User: The target is a putative NUDIX hydrolase from Cytophagales, possibly one domain of it, paired with a 72-residue minibinder.

Target sequence: MEQFIDALRKRLQEPLPGIQAQARMTPELDRDVRFKIKARPDARRGSVLLLLYPQGGSFWFPLMQRPTYEGHHSGQVSLPGGKSEPGDPDRIYTALRETQEEMGIPMEQVQVLGTLSELYIPPSNFVVLPVIGYLPVQPLFVPDPLEVEQVLEVPLKDLLEENLIKFTDAPPGARFRIQTPYYPLQERVVWGATAMMLSEFIMVVEEVQQQLPLP

Starting binder: NRLEEMVAAMFAFLFGALKDHEEHFKILMMLVYDFMNTKMLADGEDEANELRRNFLELMQELLDSFEEYMRQ

Backbone model:
Amino acid sequence: MEQFIDALRKRLQEPLPGIQAQARMTPELDRDVRFKIKARPDARRGSVLLLLYPQGGSFWFPLMQRPTYEGHHSGQVSLPGGKSEPGDPDRIYTALRETQEEMGIPMEQVQVLGTLSELYIPPSNFVVLPVIGYLPVQPLFVPDPLEVEQVLEVPLKDLLEENLIKFTDAPPGARFRIQTPYYPLQERVVWGATAMMLSEFIMVVEEVQQQLPLP
Amino acid sequence: NRLEEMVAAMFAFLFGALKDHEEHFKILMMLVYDFMNTKMLADGEDEANELRRNFLELMQELLDSFEEYMRQ
Repeated sequence: MEQFIDALRKRLQEPLPGIQAQARMTPELDRDVRFKIKARPDARRGSVLLLLYPQGGSFWFPLMQRPTYEGHHSGQVSLPGGKSEPGDPDRIYTALRETQEEMGIPMEQVQVLGTLSELYIPPSNFVVLPVIGYLPVQPLFVPDPLEVEQVLEVPLKDLLEENLIKFTDAPPGARFRIQTPYYPLQERVVWGATAMMLSEFIMVVEEVQQQLPLP
Repeated sequence: NRLEEMVAAMFAFLFGALKDHEEHFKILMMLVYDFMNTKMLADGEDEANELRRNFLELMQELLDSFEEYMRQ
């Protein structure tokens, strides 16, 4: 386990797949225009955490299903995280603070391995920094019911399944039909920004795995 | 609510106006795709309304771009 974490930490310091990976989980209709759009100067900043932890001799990571509010349609699966606050020294801190608030993971116990490529989301005018972390013990999740309906614990090996990418015309909450790539994880349709970030993580893990098999 | 009605009306107008103009139509569909994805993540009605206002602004920018394109 520690050898893989060390190899992953080293790989995250090298040039990242970036748009090449993000594009795999972008609708084909949108691919040729999406990555031409630049973040506005006043874009809000934030981060999410992909937290690796051991369970049963293998690596796992959590996703969360957000609660449904009257007036909007939650139920989408996301990584823990959120917007930067004025007191945050950087977006790595933001990712750790939000994960502690949402899931009860003590931020001081998380080893930061690196970051993935930023992702700009035009309608929210939001730039997301994905942070990759490692917790060397199996966590006890204490989800905040105001932020988290359910913690979804995902084996890392599920991201490495052959033919993982599936397609749907009707992703959860959408009011129109567009051929949408998604990952079927924990019986959920994981799509959109979360899937784009996971796509980059998958490429990184696949590269490390070629040199050092997963535990 | 009023912002929801404005979003729906502007989208319907642009959908009809842009459907035969491939580049502008792709941008509209990307904006709607991202809006629906991020609206599901909004933390309360105030944040959802801010997303609606920003989406209206983006659609107006797209309309302005299309009108300039058509003048050429």

Where does the binder sit?

Reply: Its second helix runs past target residues P27 to I37, P172 to I178 and W191, while its third lies by target P122, P123 and R40. All structures and binding effects here are computed, not measured, and may be mistaken.

User: Give me a call on M40N with R52L: keep, cut, or indifferent?

Reply: Indifferent; predicted binding is flat, so the start remains the current lead. Binder M40 rests against target Q76, P172 and G173, whereas asparagine only grazes S74 and Q76. Position 52 makes no steady contact. New packing elsewhere may compensate.

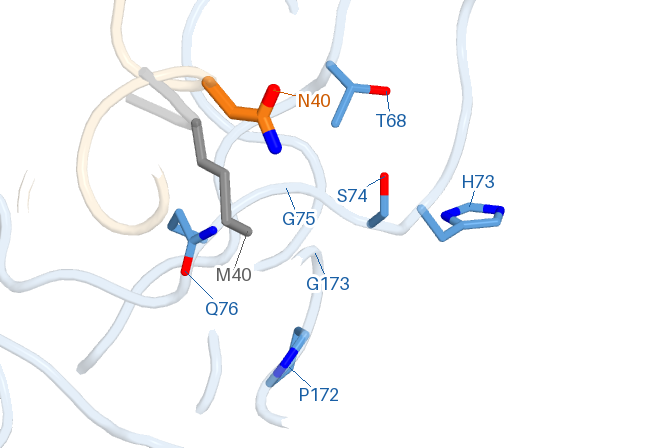
M40N near target Q76, P172 and G173, with the old side chain gray, the new one orange and target residues blue. These views use one predicted model apiece and draw its polar contacts as dashes; the text counts only contacts that most of the models share.

User: What do K26H, I27V, G44Y and N54L do to binding?

Reply: They weaken it greatly in the prediction. Binder K26 had a salt bridge to target D32, I27 touched V33, and N54 hydrogen-bonded to the P122 and P123 backbone. The variant has no reliable placement, so the cause is unresolved.

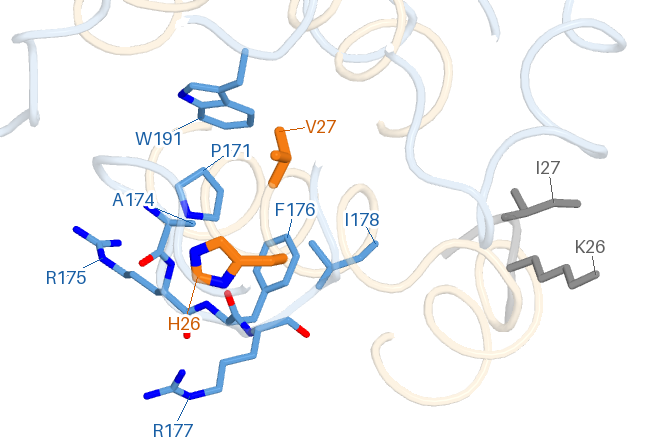
K26H and I27V, laid onto the earlier pose, with target F176, I178 and W191.

User: Is binding lower or higher after L31V, V32W and Y33Q?

Reply: Far lower, as modelled, with no dependable pose. Binder Y33 had nestled among target P27, I178, T180, W191 and G192. Losing that ring is a plausible cause, though the other mutations may contribute.

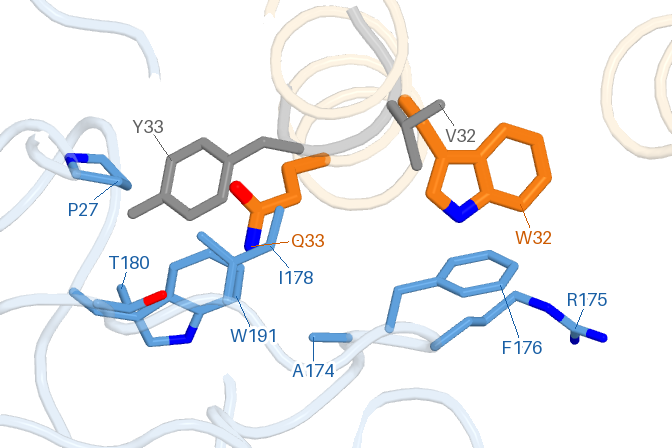
Y33Q and V32W with target P27, F176 and W191.

User: Up, down, or flat for L41E, E47R, E50Q and E57K?

Reply: Sharply down, by prediction, and the pose is uncertain. The binder's three glutamates had paired with target K83, R44 and R40, respectively. Removing or reversing their charges probably suits this basic surface poorly.

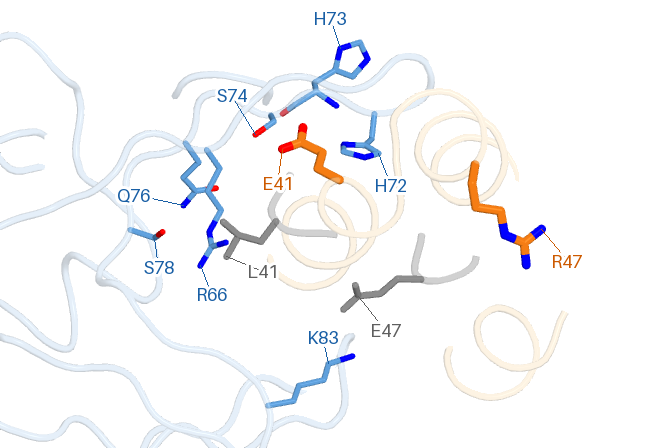
L41E and E47R, laid onto the earlier pose, with target Q76 and K83.

User: Would the binder bind better or worse after M36L?

Reply: Much worse, the prediction suggests. Binder M36 lay against target A174 and F176, and the variant cannot be placed confidently. Branched leucine may fit this loop less easily than flexible methionine.

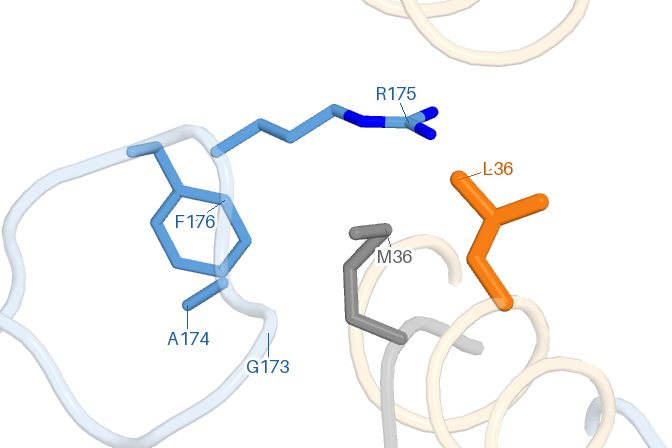
M36L, laid onto the earlier pose, with target G173 to F176.

User: Keep, cut, or indifferent on T38S?

Reply: Keep; predicted binding improves, making this the current lead. Binder T38 packed against target I121, while serine only brushes I121 and S124. The contacts don't explain the gain.

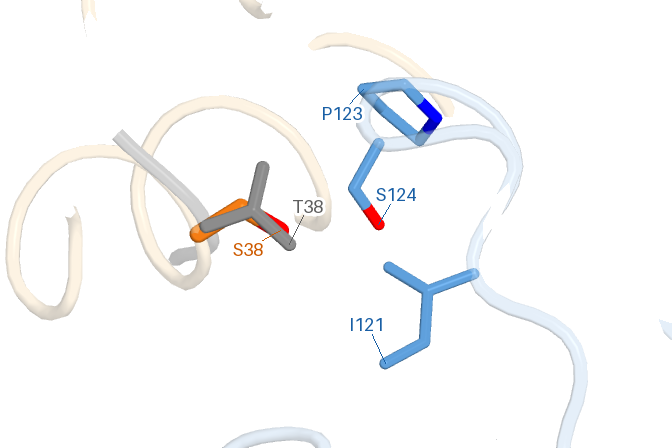
T38S with target I121, P123 and S124.

User: What does A12D do to binding?

Reply: Nothing notable; computed binding holds steady, and the lead stands. Neither side chain at this position in the binder's first helix makes lasting contact with the target.

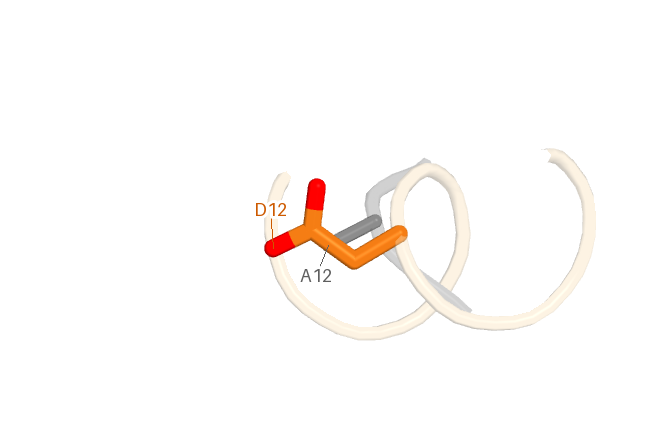
A12D, with no target residue close enough to draw.

User: Is binding lower or higher after R52V and N54I?

Reply: Lower, as predicted. Binder N54 hydrogen-bonded to the backbone of target P123, where isoleucine can only pack. That lost bond is the likelier cause, since position 52 stays off the interface.

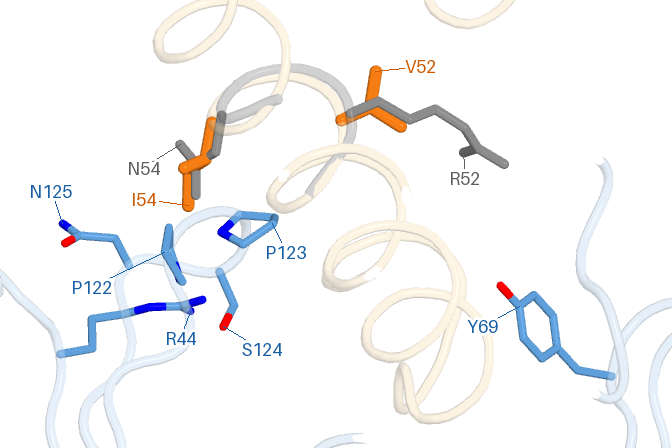
N54I and R52V with target P122, P123 and S124.

User: Up, down, or flat for Y33F, M40R, L41Y and E47Q?

Reply: Far down in the prediction, with no trustworthy pose. The binder loses the charge that paired E47 with target K83 and the hydroxyl of Y33, and both residues touching target Q76 grow bulkier. Their effects can't be separated.

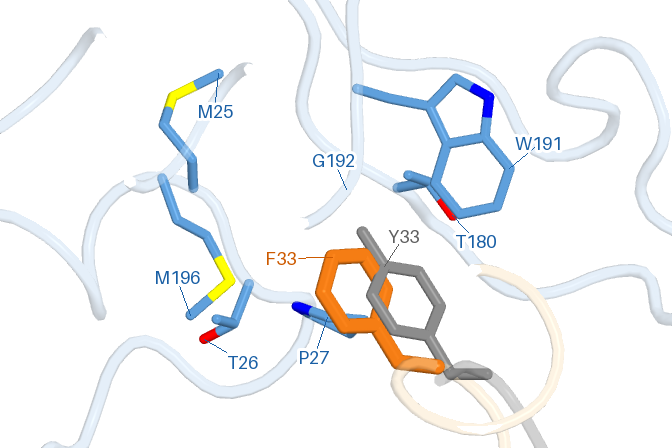
Y33F with target P27, W191 and G192.

User: Better or worse after F11Q, A12D and F35Y?

Reply: Better, as modelled, and all three enter the current lead. Binder Q11 reaches target F176, where phenylalanine made no steady contact, and D12 forms a salt bridge with target R175. Binder Y35 keeps a ring against target P123. A12D alone was flat, so any benefit from it seems to depend on its companions.

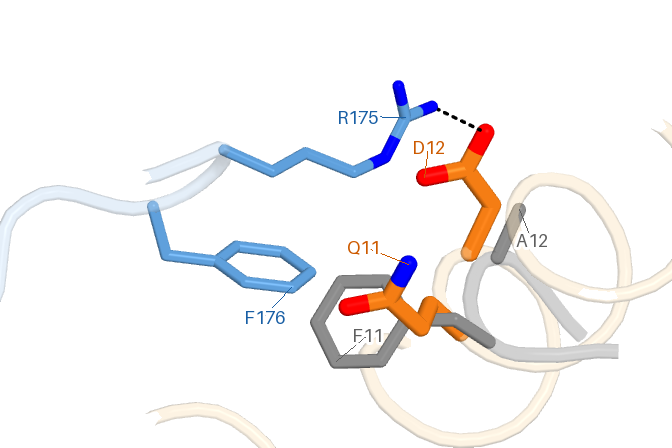
F11Q and A12D with target R175 and F176.

User: Your call on M30W, D34F and E57G: keep, cut, or indifferent?

Reply: Cut; predicted binding worsens. Binder D34 and E57 lose their salt bridges to target R34 and R40, and position 30 leaves target D30, R34 and I37. Both new rings find hydrophobic partners, including target P122, but apparently don't repay those losses.

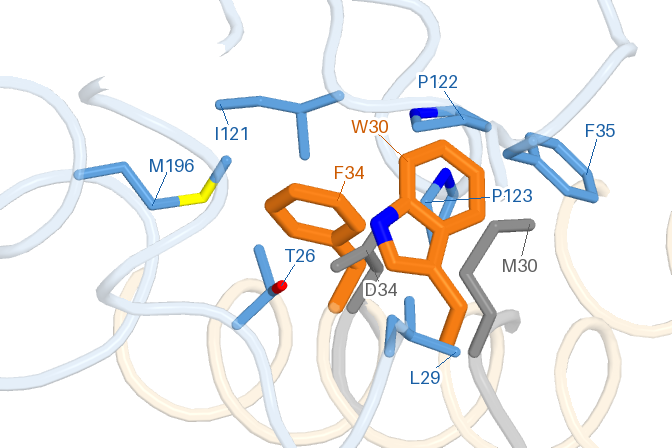
D34F and M30W with target L29, F35, P122 and M196.

User: What do M36A and L51V do to binding?

Reply: They are predicted to strengthen it, and both join the current lead. Binder A36 touches target G173 as well as A174, while V51 keeps target P123 but releases S124, which now hydrogen-bonds to binder S38. Smaller side chains may let the helices settle closer, which would also fit leucine's poor showing at 36.

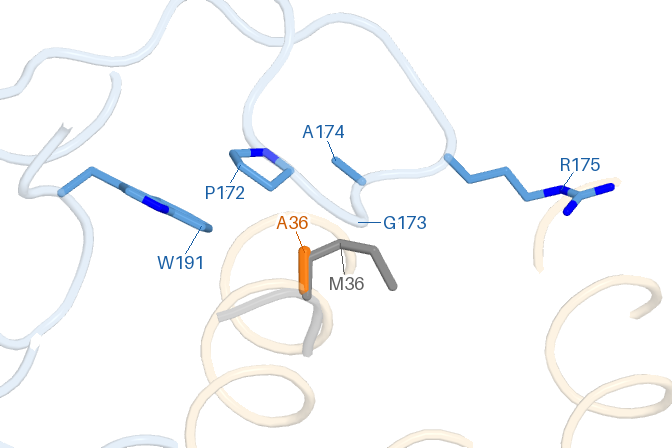
M36A with target G173 and A174.

User: Is binding lower or higher after Y35V?

Reply: Much lower, by prediction. Valine still touches target P123, though binder L41 loses target Q76. Aromatic rings stack well on proline, and tyrosine or phenylalanine probably offers a broad face that valine lacks.

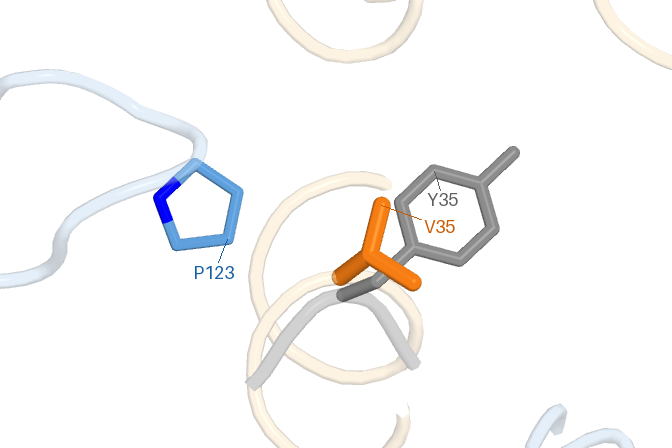
Y35V with target P123.

User: Up, down, or flat for M10R, A17L, Y33H and F55M?

Reply: Up, as computed, so the current lead takes all four. Binder H33 touches less of the target than tyrosine did, but retains P27 and W191 and hydrogen-bonds to R34 instead of the G192 backbone. The other new residues make no steady target contact, yet could matter indirectly.

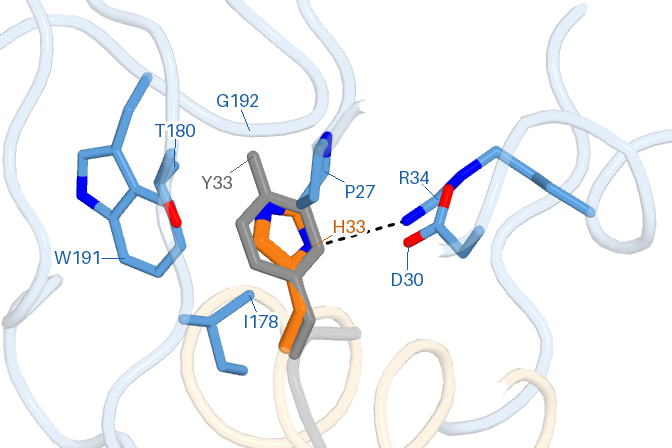
Y33H with target P27, R34 and W191.

User: Better or worse after Q11I, F15Y, L31K and E45A?

Reply: Far worse, going by the prediction. Binder positions 11 and 15 keep their partners, but A8 and D12 no longer pack against target R175. Lysine at 31 loses a glancing contact with target P123 and might disturb the binder's fold. These contacts hardly explain so large a drop.

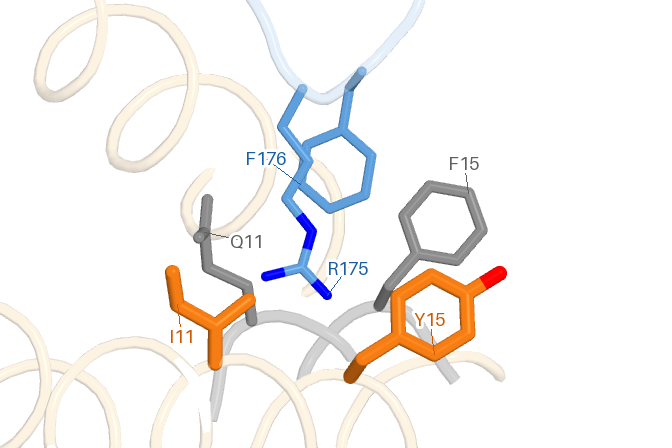
Q11I and F15Y with target R175 and F176.

User: Keep, cut, or indifferent on A8M, M30E and V32Y?

Reply: Cut; modelled binding worsens. Binder Y32 adds hydrogen bonds to the backbone of target R175 and F176, and M8 stays on R175. However, binder E30 leaves target D30, R34 and I37 for T26 and E28. Losing methionine's packing may outweigh the additions.

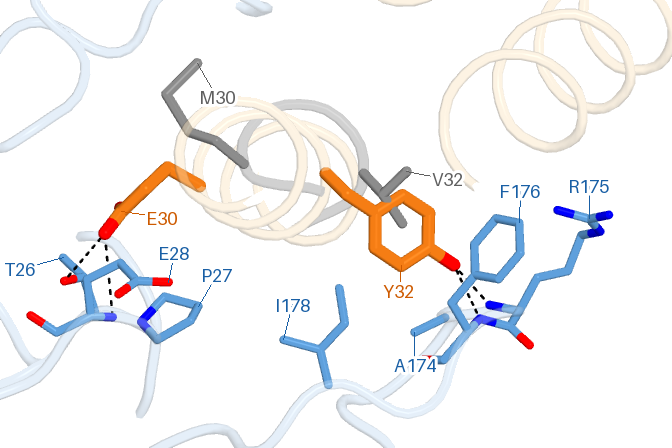
V32Y and M30E with target T26, E28, R175 and F176.

User: What does D34E do to binding?

Reply: Little; expected binding holds steady, and the lead keeps aspartate. Either acid pairs with target R34 and touches P123, suggesting that charge matters more than length here.

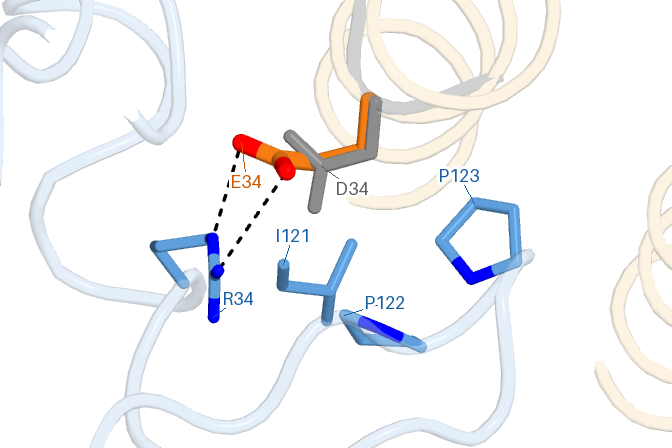
D34E with target R34 and P123.

User: Which design is best overall, and what does this target want?

Reply: The best carries M10R, F11Q, A12D, A17L, Y33H, F35Y, M36A, T38S, L51V and F55M. It is predicted to bind far better than the start, with a confidently modelled interface.

Final binder: NRLEEMVAARQDFLFGLLKDHEEHFKILMMLVHDYANSKMLADGEDEANEVRRNMLELMQELLDSFEEYMRQ

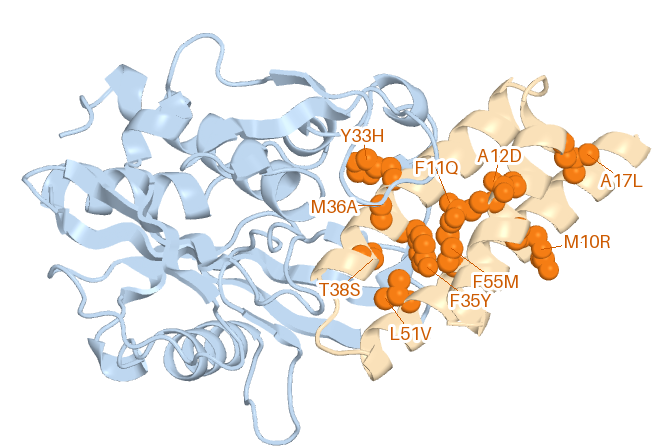
The final complex, with the target pale blue, the binder pale orange and side chains that differ from the start as orange spheres.

Along the binder's second helix, the predictions favor methionine at 30, an acid at 34 facing target R34, and an aromatic ring at 35 against target P123. At 33 they favor histidine or tyrosine against target P27 and W191. Small residues suit 36 and 38, with alanine beside target G173 and serine beside S124.

Around that core, they favor binder Q11 and D12 by target F176 and R175, and binder N54 bonded to the target's P123 backbone. The best design also pairs binder K26, E47 and E57 with target D32, K83 and R40, respectively.

The clearest things to avoid are leucine at 36 and valine at 35, each tested alone. Grouped mutations argue more tentatively against stripping the interface acids, replacing M30 or making position 54 hydrophobic.